Binder edits against a Variovorax host-attachment protein

The target is a protein annotated as required for attachment to host cells, from an unclassified Variovorax; the sequence may be one domain of it. Its site is a hydrophobic patch of strands, bordered by loops and helices bearing charged residues.

Target sequence: MKDQWILVANASIARLFRRGSASEALVPVETMTHRESRLKASELAHDRPGREANDNSSGANRFEPRSDVRRKEHLRFAHEISERLDKGLAAGEFGSLLVFASSPFLGELRALLSEPVEKHLKLALNTDLAGLDMAEIESRLPHVLGDANRSA

Starting minibinder, 66 residues: SNMTKEEATEEIVLLLVFLRPLLRSTKAEALEFGLQAARNYERDLPPGVTFSQADIEKIVERALAQ

This is the structural model for those sequences.
Amino acid sequence: MKDQWILVANASIARLFRRGSASEALVPVETMTHRESRLKASELAHDRPGREANDNSSGANRFEPRSDVRRKEHLRFAHEISERLDKGLAAGEFGSLLVFASSPFLGELRALLSEPVEKHLKLALNTDLAGLDMAEIESRLPHVLGDANRSA
Amino acid sequence: SNMTKEEATEEIVLLLVFLRPLLRSTKAEALEFGLQAARNYERDLPPGVTFSQADIEKIVERALAQ
Repeated sequence: MKDQWILVANASIARLFRRGSASEALVPVETMTHRESRLKASELAHDRPGREANDNSSGANRFEPRSDVRRKEHLRFAHEISERLDKGLAAGEFGSLLVFASSPFLGELRALLSEPVEKHLKLALNTDLAGLDMAEIESRLPHVLGDANRSA
Repeated sequence: SNMTKEEATEEIVLLLVFLRPLLRSTKAEALEFGLQAARNYERDLPPGVTFSQADIEKIVERALAQ
């Protein structure tokens, strides 16, 4: 019997959990991060255009809109997550998948999921609609981490 | 291969029970997620077997009663 994977993510951090059945607690599997998703456009653009700074213009960001640079980093992270899910599915690590993610990242991620992974997706929840951040989702989902691990 | 509609029904109920801590127990949110789950589980059902709105409402009522 294959596990269920639960992905909780935003554009810069993703956490994977697994459980063996609906009645079992969540077990952490992996945390992935992508610091570039939170950088300002000027910080992302700096590494290539040392020559462009030499054109005597004081204007930042006149080469790419800030939203496009950040969106490219979000898509890179979404691609990284998609590849990780592909590997887990191919290795038989899960048979069903739940995804909790913020908008618009949820849509970007879903567009990049492979067909085999998408066929195992049972629910995608937009965390912005629920008003929940990742810490709240983790604390509210049933798992044994706190109280079940303590001897009374 | 495929699962029965009854098996998928039980899976969706269990999924919504799992989600209840996030839903603040509102019926509207549970119906929205129940519909999504039902459409995803239809891929695993025999051709032509689907969940009606009434099916989804009963699933949600069961999940919220747990």

All structures and binding effects here are computed predictions, not measurements. Each round edits the reference, the best design so far, and is compared with it.

1. Problem: Judge the L22Y variant: does predicted binding drop? Solution: Yes, steeply. Leu22, in binder helix 1, nestles among target Phe100, Leu132, Arg140 and Leu141. With tyrosine, the binder cannot be placed reliably, suggesting that this pocket suits neither the extra bulk nor the hydroxyl.

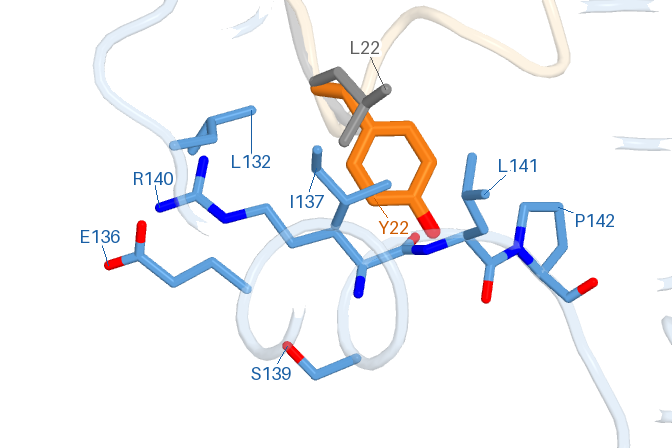
L22Y laid onto the reference pose, with the old side chain gray, the new one orange, and target residues including Leu132, Arg140 and Leu141 blue. Here and below, any dashes link polar atoms that lie close in one sampled model; the discussion ignores those that don't recur across predictions.

2. Problem: The budget covers only variants expected to bind better. Does F18Y qualify? Solution: It doesn't; predicted binding falls sharply. Phe18, in binder helix 1, touches target Arg19, Leu26, Leu98, Leu141 and Pro142. The variant has no dependable placement, perhaps because burying a hydroxyl among leucines is costly.

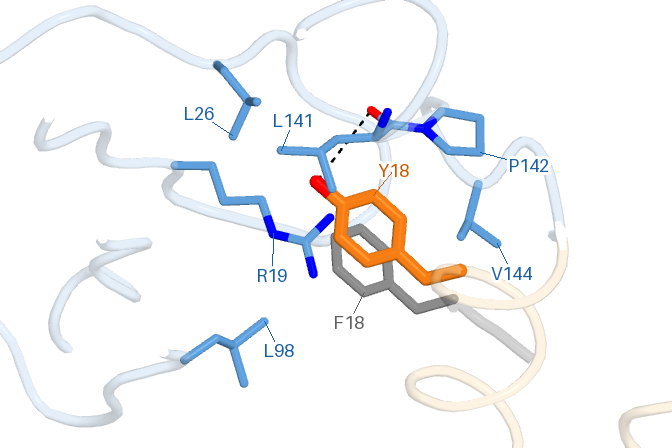
F18Y with target Leu26, Leu98 and Leu141.

3. Problem: After Q36M, is binding more or less avid? Solution: Far less, the prediction says. Gln36, in binder helix 2, lies against target Leu123 and Ala124 and hydrogen-bonds to the latter's backbone. Methionine cannot replace that bond, which may explain the variant's uncertain pose.

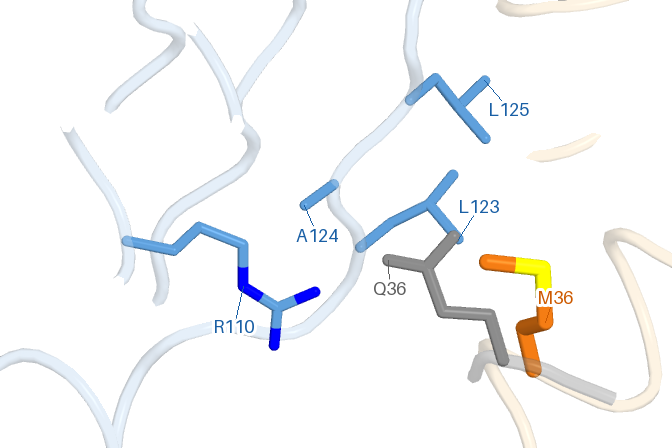
Q36M with target Leu123, Ala124 and Leu125.

4. Problem: Judge R24G/A37L: does modelled binding drop? Solution: Yes, heavily. Binder loop residue Arg24 has no steady partner here, and Ala37 in helix 2 grazes target Lys122 and Leu123. No convincing pose remains. Glycine may loosen the loop or leucine may crowd the interface; this round cannot separate them.

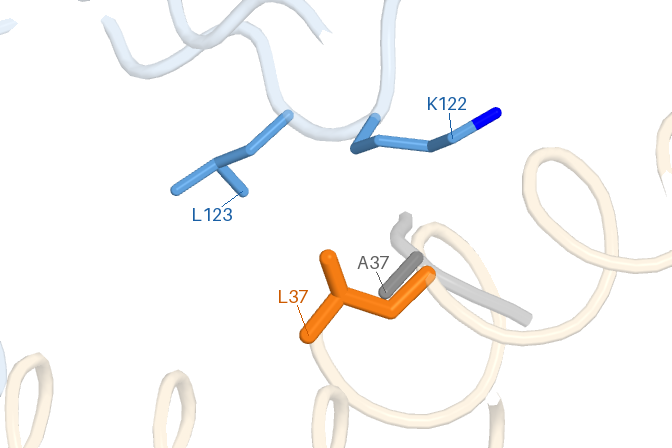
A37L with target Lys122 and Leu123.

5. Problem: Does N40R qualify as an improvement? Solution: It doesn't; predicted binding plunges. Asn40, in binder helix 2, rests on target Lys122 and hydrogen-bonds to its backbone. Arginine leaves the pose unresolved, plausibly because it is too long for that bond and brings positive charge toward the lysine.

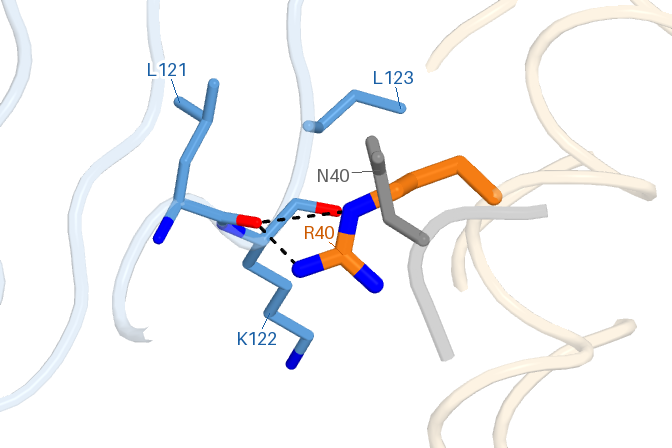
N40R with target Leu121, Lys122 and Leu123.

6. Problem: After L14S, is binding more or less avid? Solution: More avid, as modelled, so this becomes the reference. Leu14, in binder helix 1, leans on target Ala22, whereas serine just brushes target Arg19. Binder Pro21 gains a backbone hydrogen bond to target Arg140, while binder Gln36 loses its packing against target Ala124. A small polar residue may suit this charged edge.

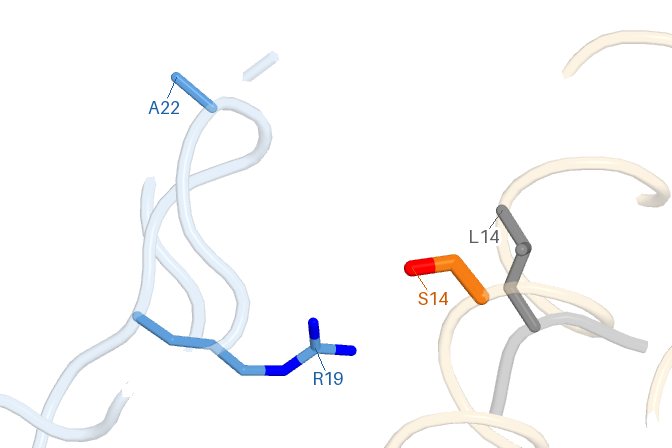
L14S with target Arg19 and Ala22.

7. Problem: Judge L15R/R43F: does predicted binding drop? Solution: Yes, severely. Leu15, in binder helix 1, contacts target Leu98; Arg43, in binder helix 2, hydrogen-bonds to the backbone of target Glu118, Lys119 and Leu121. The variant finds no reliable position. Burying a charge at 15 is a plausible cause, though neither edit is isolated.

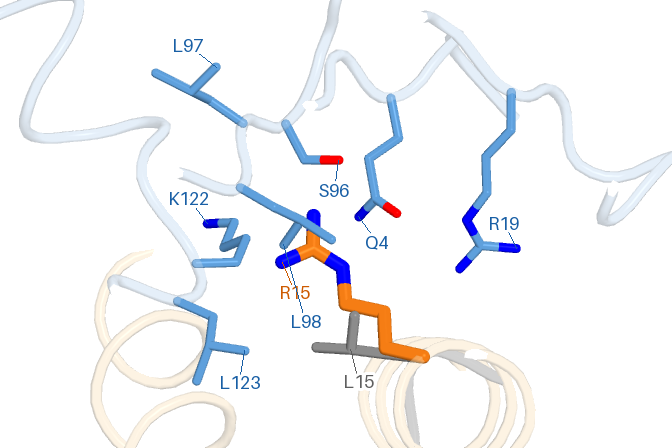
L15R laid onto the reference pose, with target Arg19, Leu98 and Leu123.

8. Problem: With binder Ser14 in place, does F18Y earn a share of the budget? Solution: It doesn't; computed binding again falls steeply. Binder Phe18 keeps its earlier partners and also touches target Ile6. Tyrosine again leaves the pose uncertain, reinforcing the inference that this pocket disfavors the hydroxyl.

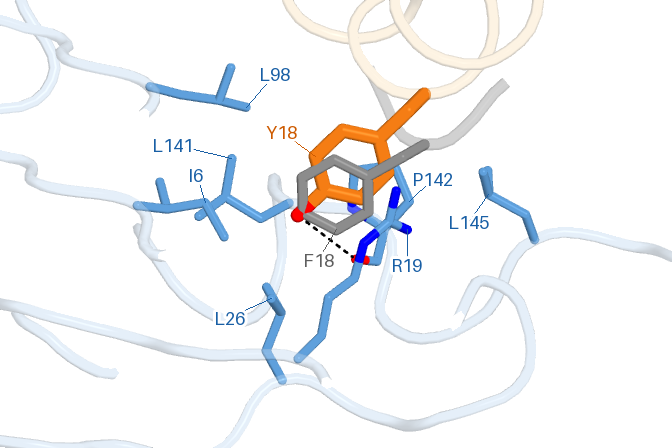
F18Y with target Ile6, Leu26 and Leu98.

9. Problem: After F33Y/K58A, is binding more or less avid? Solution: More avid in the prediction, and both edits carry forward. Either ring at 33, in binder helix 2, rests on target Leu125; position 58, in helix 3, has no steady contact before or after. Binder Ser14 gains a hydrogen bond to target Arg19. The backbone bond to target Arg140 passes from binder Pro21 to Leu22, and both lose some packing. The contacts don't reveal which edit helps.

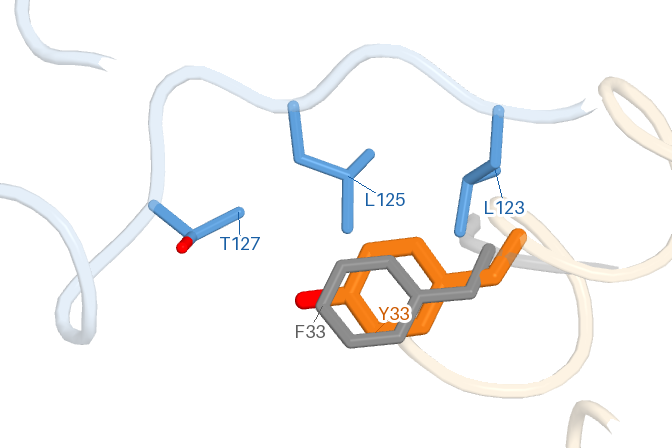
F33Y with target Leu123, Leu125 and Thr127.

10. Problem: Judge L15I: does predicted binding drop? Solution: No, it climbs, giving a new reference. Binder Ile15 keeps leucine's contact with target Leu98. Binder Glu11 now touches target Met1, and binder Pro21 regains its packing and backbone bond with target Arg140 as Leu22's bond lapses. Isoleucine's different branching may seat helix 1 better.

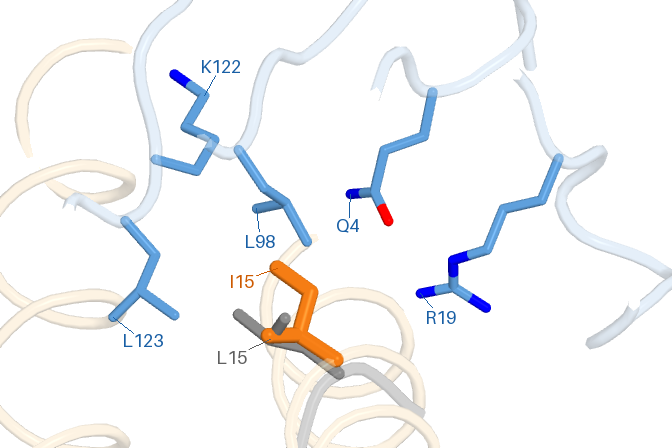
L15I with target Gln4, Leu98 and Leu123.

11. Problem: Only improvements get funded. Does R43E qualify? Solution: It doesn't; predicted binding is about flat. Binder Arg43 bonds to the backbone of target Glu118 and Leu121 and touches target Lys119, but sits near the like-charged target Lys122. Glutamate makes no lasting contact, so relieved repulsion may offset the lost bonds.

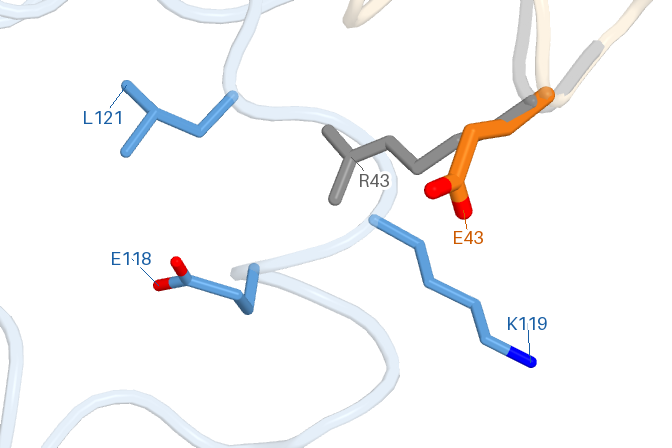
R43E with target Glu118, Lys119 and Leu121.

12. Problem: After D44L, is binding more or less avid? Solution: Much less, as computed. Asp44, in binder helix 2, forms a salt bridge with target Lys122. Leucine touches that lysine but cannot pair with its charge. The pose shifts, and binder Ser14 and Phe18 lose contacts with target Arg19. Binder Glu11 picks up the bridge, apparently without compensating.

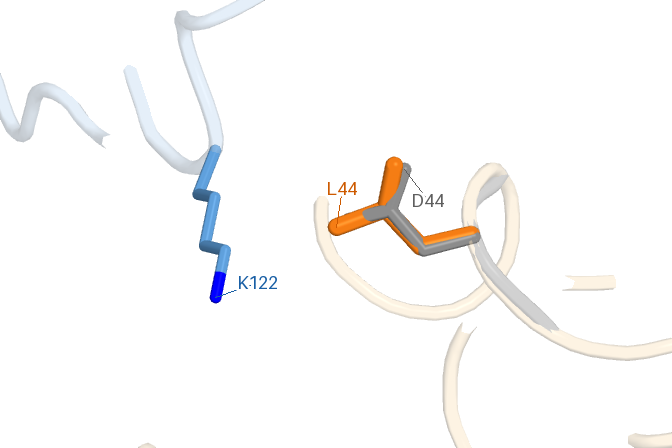
D44L with target Lys122, the old binder laid onto the new pose.

13. Problem: Judge L22Q: does modelled binding drop? Solution: Yes, sharply. Binder Leu22 fits among target Phe100, Leu132, Ile137, Arg140 and Leu141, while glutamine only skims target Thr127, Leu129 and Arg140. Together with L22Y, this suggests a need for a medium-sized nonpolar side chain.

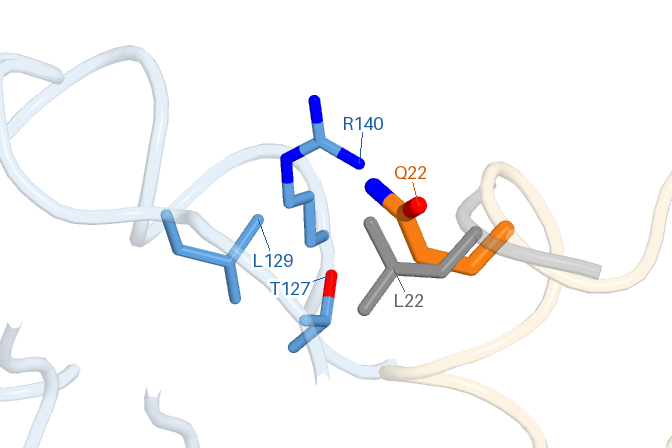
L22Q with target Thr127, Leu129 and Arg140, the old binder laid onto the new pose.

14. Problem: Does L19V qualify as an improvement? Solution: It doesn't; predicted binding stays roughly level. Leu19, in binder helix 1, reaches target Phe100 and Leu123; the shorter valine keeps only Phe100. That hydrophobic contact may suffice, with neighboring binder residues adjusting their packing.

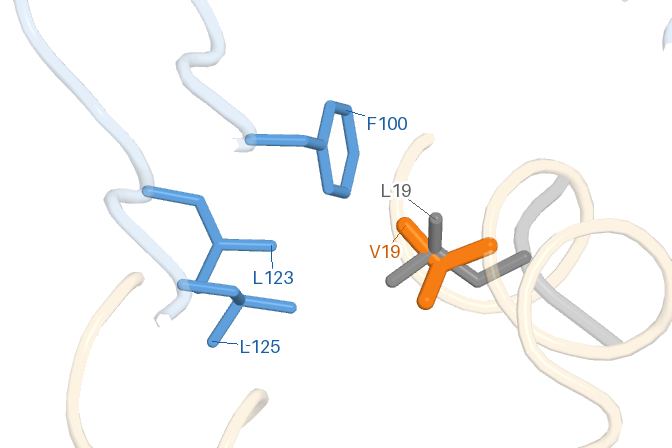
L19V with target Phe100, Leu123 and Leu125.

15. Problem: After R43K, is binding more or less avid? Solution: Apparently neither; predicted binding looks unchanged. Lysine keeps the charge of binder Arg43 but loses its steady contacts with target Glu118, Lys119 and Leu121. Since glutamate fares similarly, those contacts probably contribute little overall.

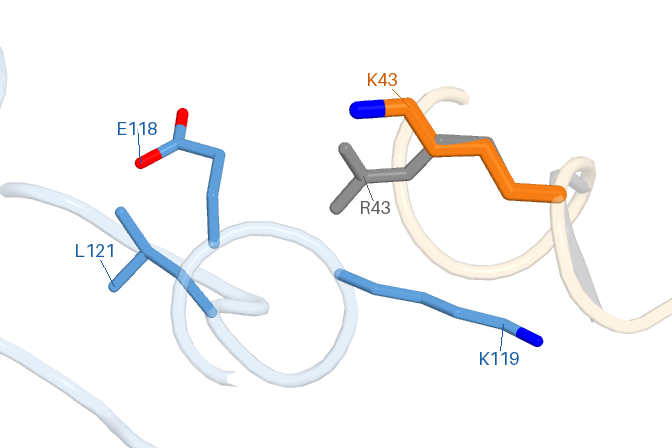
R43K with target Glu118, Lys119 and Leu121.

16. Problem: Judge F18W/A37I: does predicted binding drop? Solution: Yes, it drops. Binder Trp18 keeps phenylalanine's partners and adds target Glu24, Phe100 and Pro142, hydrogen-bonding to the Glu24 backbone. Binder Ile37 presses on target Leu123, where alanine grazes Lys122. However, binder Pro21 loses its hold on target Arg140, and binder Tyr33 leaves target Leu123. Added bulk may displace these neighbors, though neither edit can be singled out.

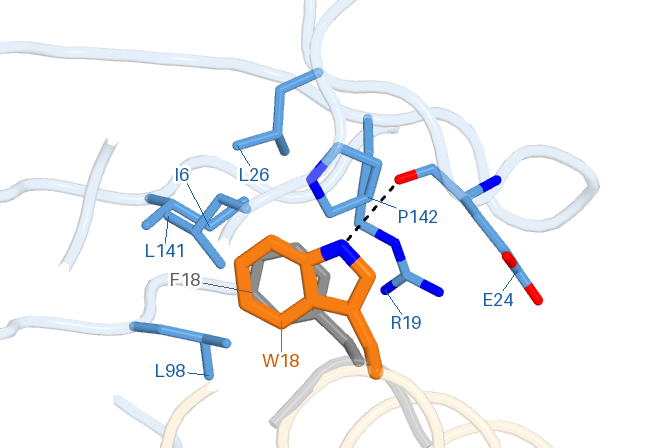
F18W with target Ile6, Glu24, Leu26 and Leu98.

The best design is the round 10 reference, carrying L14S/L15I/F33Y/K58A. It is predicted to bind far better than the start, with a confidently modelled interface.

Final sequence: SNMTKEEATEEIVSILVFLRPLLRSTKAEALEYGLQAARNYERDLPPGVTFSQADIEAIVERALAQ

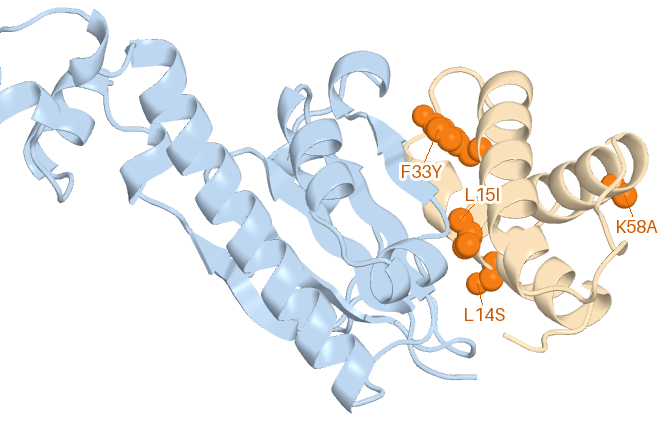
The final complex, target pale blue and binder pale orange, with side chains that differ from the start as orange spheres.

The predictions favor a closely fitted hydrophobic face on binder helix 1: isoleucine at 15 against target Leu98, phenylalanine at 18 among the target's leucines, leucine or valine at 19 on target Phe100, and leucine at 22 beside target Leu132 and Leu141. At the edge, they prefer serine at 14, near target Arg19.

On binder helix 2, they favor an aromatic ring at 33 over target Leu125, Gln36 and Asn40 bonding to the target backbone, and Asp44 pairing with target Lys122. Position 43 tolerates either charge. They disfavor tyrosine at 18 or 22, glutamine at 22, and giving up the polar bonds at 36, 40 and 44. Charge at 15 and bulk at 37 also look risky, though that evidence comes only from paired edits.